The starting design was an 88-residue helical minibinder that laid its third and fourth helices against a bacterial isoprenyl transferase. Nothing here was measured experimentally; both the structures and the effects on binding are computed predictions.

Target sequence: MPLPQHVAIIMDGNGRWAEQHGLPRVEGHRRGADSVRTITRAARRAGLKKLTLYAFSTQNWGRPAQEVQALMELLRNYLLSERSEILDNNIRLTTVGNTSRLPQFVLEPLNELSTVSADNQGMELCLALSYGSREEMLGAIQELARRVADGDLEANQISEKHMDELLSATEPELLIRTSGEQRLSNFLLWQAAYSELYFTDIMWPDFGEQEFQAALSAFAVRDRRFGLIDTV

Starting binder: MKDLEDALDVFEENPGDYDRTIEVLDEIAADYRALAEAGDELAATRYRFILAMRDFVVEAKEKGDENGMEELVGTFFEYVLDEWRELQ

On binder helix 3, F49 rested against the target's L23 and P24 loop, while F56 and E59 met target R30. On helix 4, L72 and T75 lay along the target helix carrying E73, and F76, Y79 and E83 gathered around target R25 and V26. Each mutant was made from, and compared with, the best binder so far, called the parent sequence.

The first mutant was Y79F, and predicted binding was essentially unaffected. Removing the hydroxyl cost a hydrogen bond to target E67, but the ring still touched target R25, V26, Q66 and E67, suggesting that the bond added little. The parent sequence kept Y79.

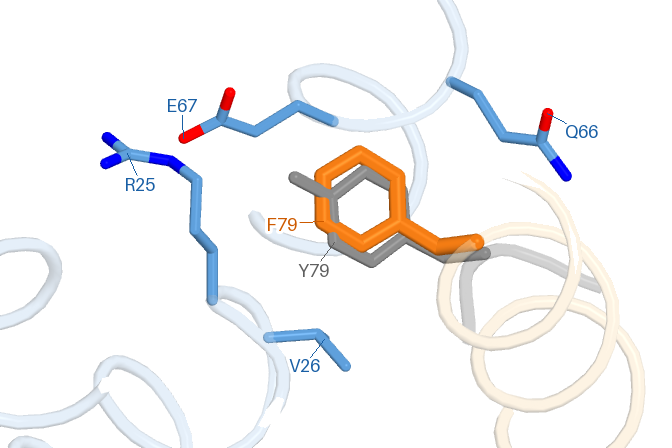
Y79F beside target R25, V26, Q66 and E67, with the old side chain gray, the new one orange and target residues blue. Throughout, dashed lines are the polar contacts of just the one model drawn; the text counts only contacts that most of the models share.

The F49R mutant lost a great deal of predicted affinity. Arginine still reached target L23 and P24 and even hydrogen-bonded to the L23 backbone, although binder A52 lost touch with P24. A flexible, charged chain was probably a poor substitute for a flat ring against these nonpolar residues.

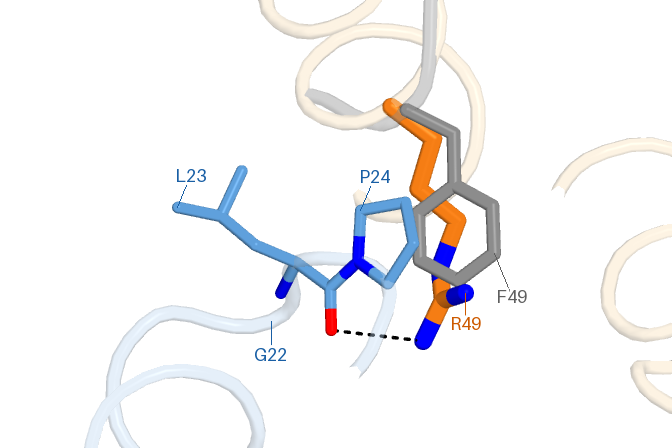
F49R next to target G22, L23 and P24.

Y79H made modelled binding stronger. The smaller ring kept target V26, left R25, Q66 and E67 for Q69 and A70, and hydrogen-bonded to target E73. Binder E83 gained a bond to the target V26 backbone, binder K63 no longer sat near the like-charged target R37, and binder L72 lost target E73 and L74. The benefit may have come from this wider resettling as much as from histidine itself. Y79H joined the parent sequence.

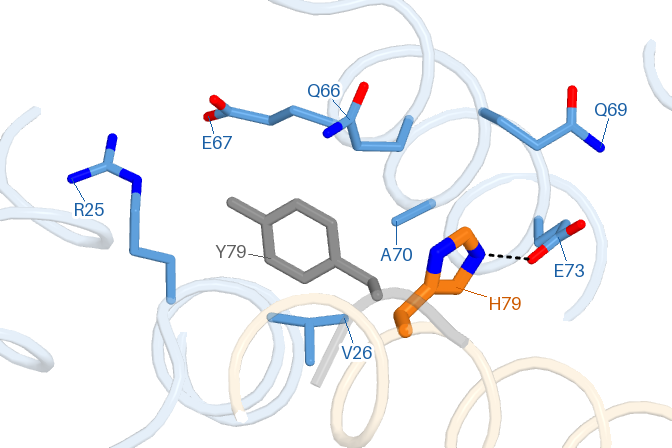
Y79H among target V26, E67, Q69, A70 and E73.

Once E83Q was in the sequence, computed affinity was far lower. Glutamate had hydrogen-bonded to the backbone of target R25 and V26, whereas glutamine held only the R25 bond. The binder shifted, and its H79 lost target Q69 and E73. Backbone NH groups at the start of a helix, where target R25 and V26 sit, suit a negative charge, which may explain why a neutral amide fell short.

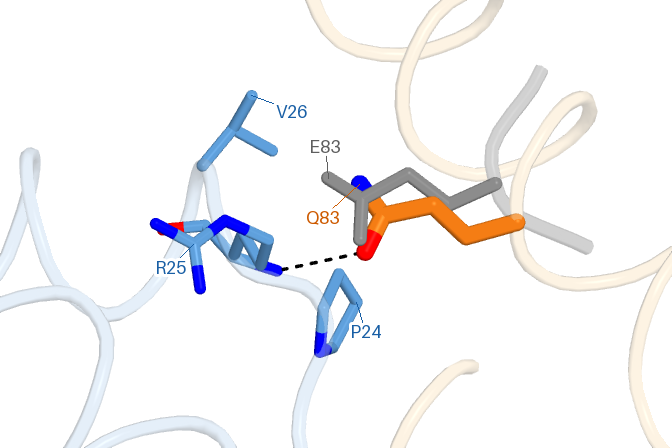
E83Q beside target P24, R25 and V26.

With R48E+F49Y+T75Y, the predicted interaction was strongly disfavoured. Binder R48, on helix 3, had hydrogen-bonded to the backbone of target H21 and G22; glutamate, which cannot donate such bonds, only grazed the loop. Binder Y49 kept target L23 and P24, while Y75 touched target E73 without threonine's hydrogen bond. The lost bonds are plausible causes, but this mutant could not separate them.

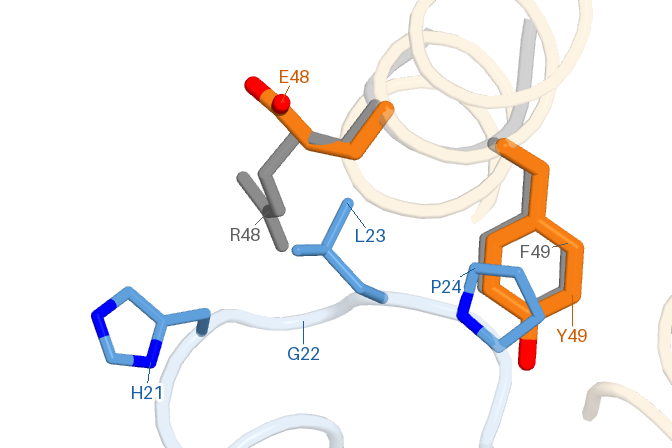
F49Y and R48E near target H21, G22, L23 and P24.

Next came E59Q, and the computed verdict was a loss. The salt bridge from binder helix 3 to target R30 became a hydrogen bond from a neutral side chain. Since the two residues are nearly the same shape, the charge probably mattered.

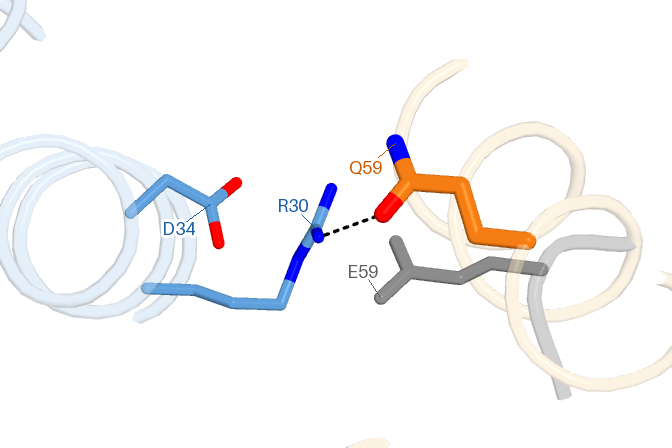
E59Q with target R30 and D34.

When F49M+E83K+E86A was examined, predicted binding was greatly diminished. The binder could not be placed reliably, so there were no new contacts to interpret. The mutations removed the ring against target L23 and P24, reversed the charge facing the target R25 and V26 backbone, and trimmed a residue that only brushed target Q66. Given E83Q, the reversal was a reasonable suspect, though it was not isolated.

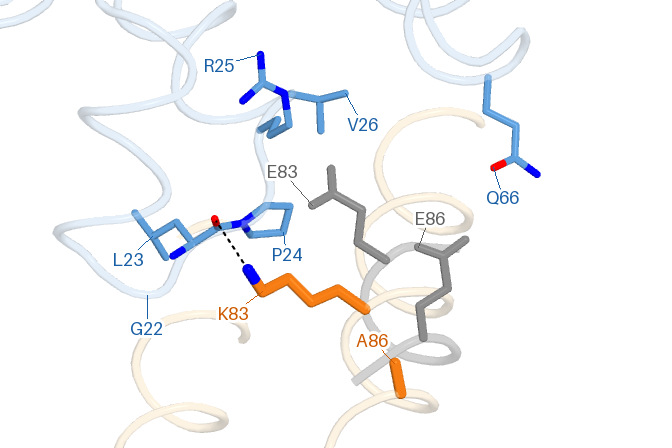
E83K and E86A with target P24, R25, V26 and Q66.

The F49Y+L72M+H79N mutant roughly kept its predicted affinity. Binder Y49 held the same loop contacts, and M72 reached target L80 as well as N77. Binder N79 gave up target Q69 and A70 but retained V26 and the bond to E73. Either each mutation was mild or their effects cancelled, and none was carried forward.

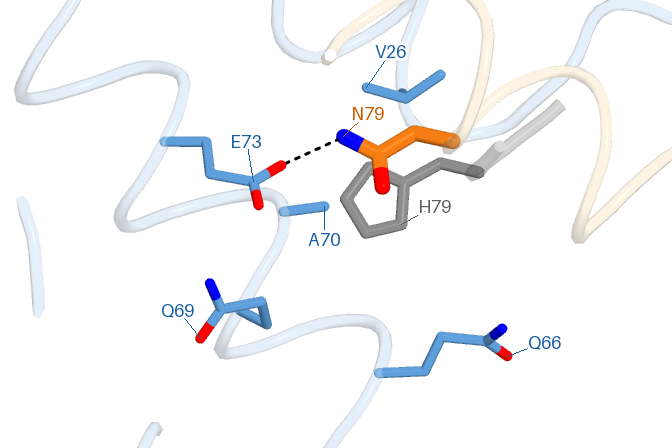
H79N among target V26, Q69, A70 and E73.

F76Y made modelled binding no different to speak of. The ring stayed against target V26, E27 and R30, and its hydroxyl added a hydrogen bond to E27. That bond may only have repaid the cost of taking the hydroxyl out of water. The parent sequence retained F76.

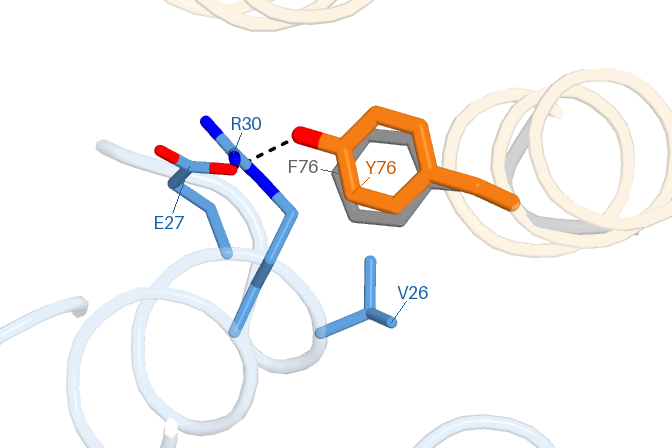
F76Y beside target V26, E27 and R30.

With F76D in place, expected affinity was far lower, and no dependable bound arrangement emerged. Aspartate removed the ring that both phenylalanine and tyrosine had set against target V26, and would have put a negative charge near target E27. Either could have hurt.

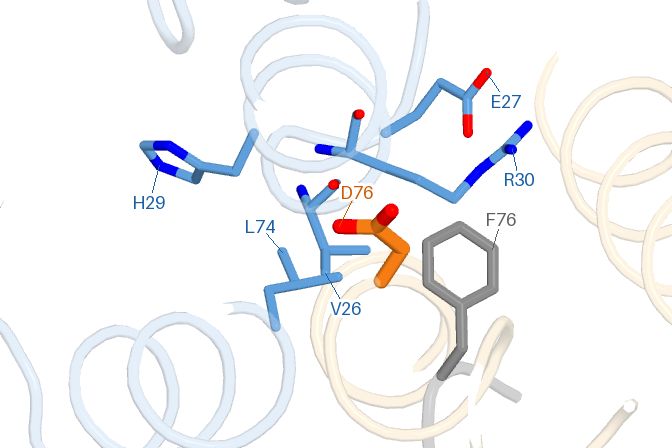
F76D laid onto the parent sequence's pose, near target V26, E27, R30 and L74.

For F56E+L72Q+E83Y, the computed interaction was heavily disfavoured. In the parent sequence these positions met target R30, N77 and the R25 and V26 backbone, respectively; the mutant had no trustworthy placement. Losing the E83 carboxylate may have contributed, as may making two nonpolar positions polar.

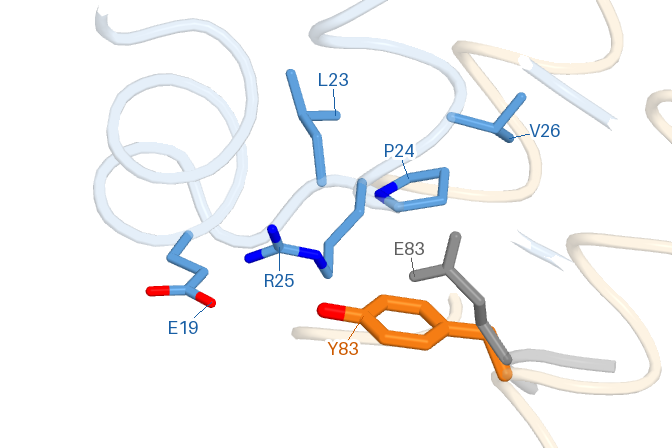
E83Y overlaid on the parent sequence's pose, near target P24, R25 and V26.

For D82P, the predicted verdict was a loss. Binder D82 had only skimmed target Q66, and proline made no consistent contact. Elsewhere, binder R48 lost its hold on target G22 and H79 lost target Q69, though F49, L72 and H79 picked up other contacts. Proline lacks the backbone NH that a helix needs, so it may have distorted helix 4.

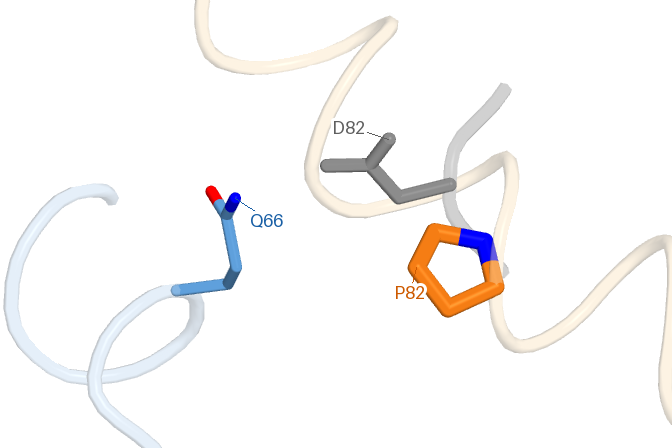
D82P with target Q66.

F49Y was then examined alone, and modelled binding was about the same. Tyrosine covered target L23 and P24 as phenylalanine had, although binder A52 lost P24. It was not adopted, but its tolerance pointed to R48E, T75Y or both as the trouble in R48E+F49Y+T75Y.

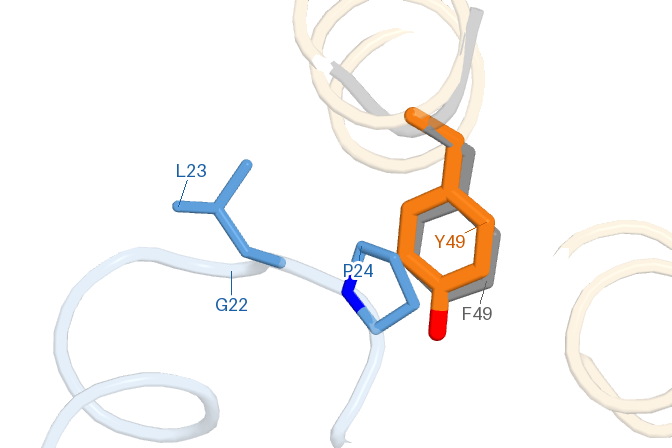
F49Y next to target G22, L23 and P24.

The F49I+L72P+E83I mutant lost much of its predicted affinity and could not be positioned with confidence. It gave up the ring on target L23 and P24, put proline into helix 4 opposite target N77, and left no side chain at binder position 83 able to bond to the target backbone. Any of these could have contributed.

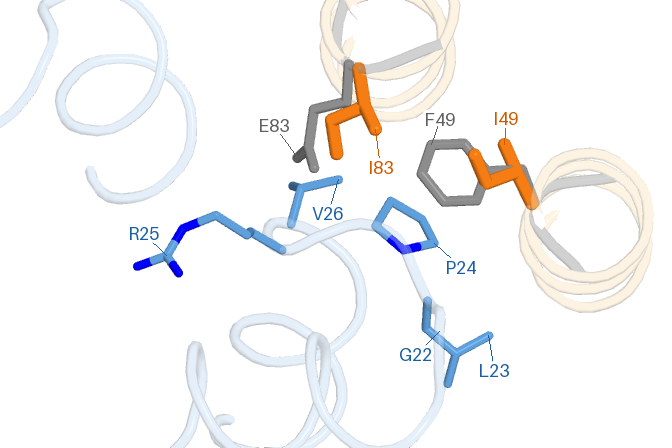
E83I and F49I laid onto the parent sequence's pose, beside target G22 through V26.

L72V left computed binding about as strong as before. Valine kept target N77 and added E73, while binder K63 came near target R37 again. The position seemed not to need leucine's full length, but the parent sequence was unchanged.

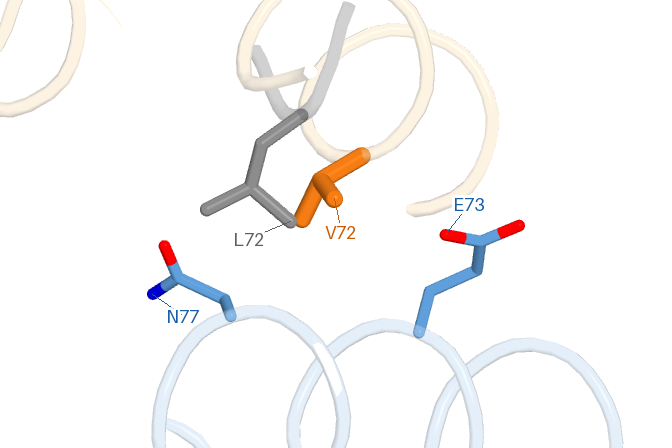
L72V with target E73 and N77.

Once F56M+L72S+H79V was introduced, predicted affinity was higher. Binder F56 had touched only target R30, whereas flexible M56 also reached V26 and E27. Binder S72 replaced leucine's packing with hydrogen bonds to target E73 and N77, a sensible match for that polar surface. Binder V79 gave up target Q69 and the E73 bond, and nestled against V26, Q66 and A70.

Nearby, binder F49 gained target G22 and M69 gained target N77. Against that, binder F76 lost target E27 and R30, E83 lost its bond to target V26, and K63 approached target R37. No single mutation could be credited, and all three entered the parent sequence.

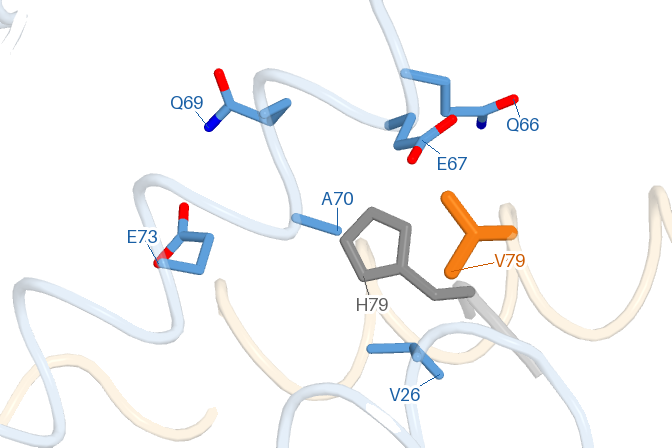
H79V among target V26, Q66, Q69, A70 and E73.

Under F49M, the modelled interaction was sharply disfavoured. Phenylalanine had spanned target G22, L23 and P24, but methionine touched only P24, and binder R48 lost its bond to the target G22 backbone. Taken with F49R and F49Y, this suggested that the loop needed an aromatic face, with hydrophobicity alone not enough.

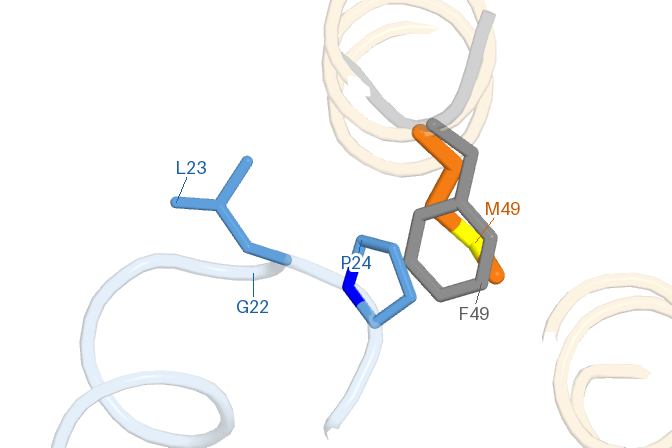
F49M next to target G22, L23 and P24.

On V79S, the computed verdict was a loss. Serine kept target V26 but let go of Q66 and A70. Binder M56 lost target V26 and E27, F76 traded target A70 for E27 and R30, and E83 regained its bond to target V26. Serine was probably too small to fill this site, and the parent sequence kept valine.

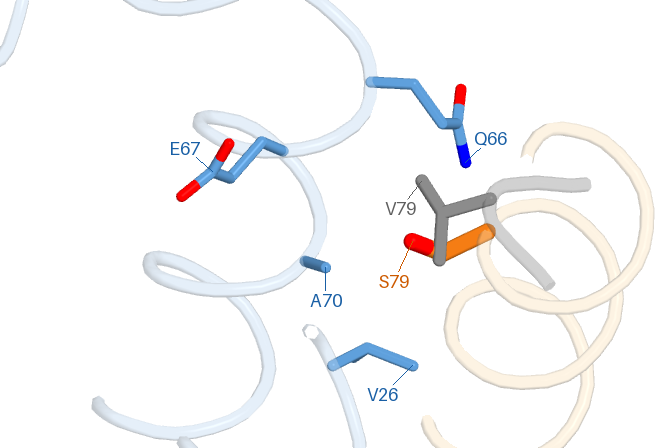
V79S among target V26, Q66, E67 and A70.

The best design overall was the starting binder with F56M+L72S+Y79V, position 79 having passed through histidine. It was predicted to bind far better than the start, with a confidently modelled interface.

Final binder: MKDLEDALDVFEENPGDYDRTIEVLDEIAADYRALAEAGDELAATRYRFILAMRDMVVEAKEKGDENGMEESVGTFFEVVLDEWRELQ

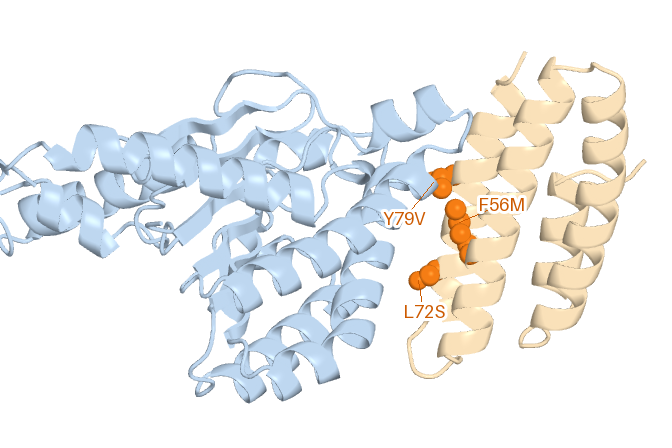
The final complex, with the target pale blue, the binder pale orange and the side chains that differ from the start shown as orange spheres.

For this target, the predictions favour a firm grip on its H21 to V26 stretch: an aromatic ring at binder position 49, glutamate at 83 for the backbone at the start of the target helix, and probably arginine at 48. They also favour an acid at binder 59 opposite target R30 and an aromatic residue at 76 against target V26. Methionine at binder 56, serine at 72 and valine at 79 were favoured as a set, with 72 fairly tolerant and 79 apparently best served by a mid-sized side chain reaching target V26 and A70.

On the binder, the predictions argue against neutralising E59 or E83, removing the rings at 49 or 76, shrinking 79 to serine, or putting proline in helix 4. An extra hydrogen bond alone was no guarantee of better predicted binding.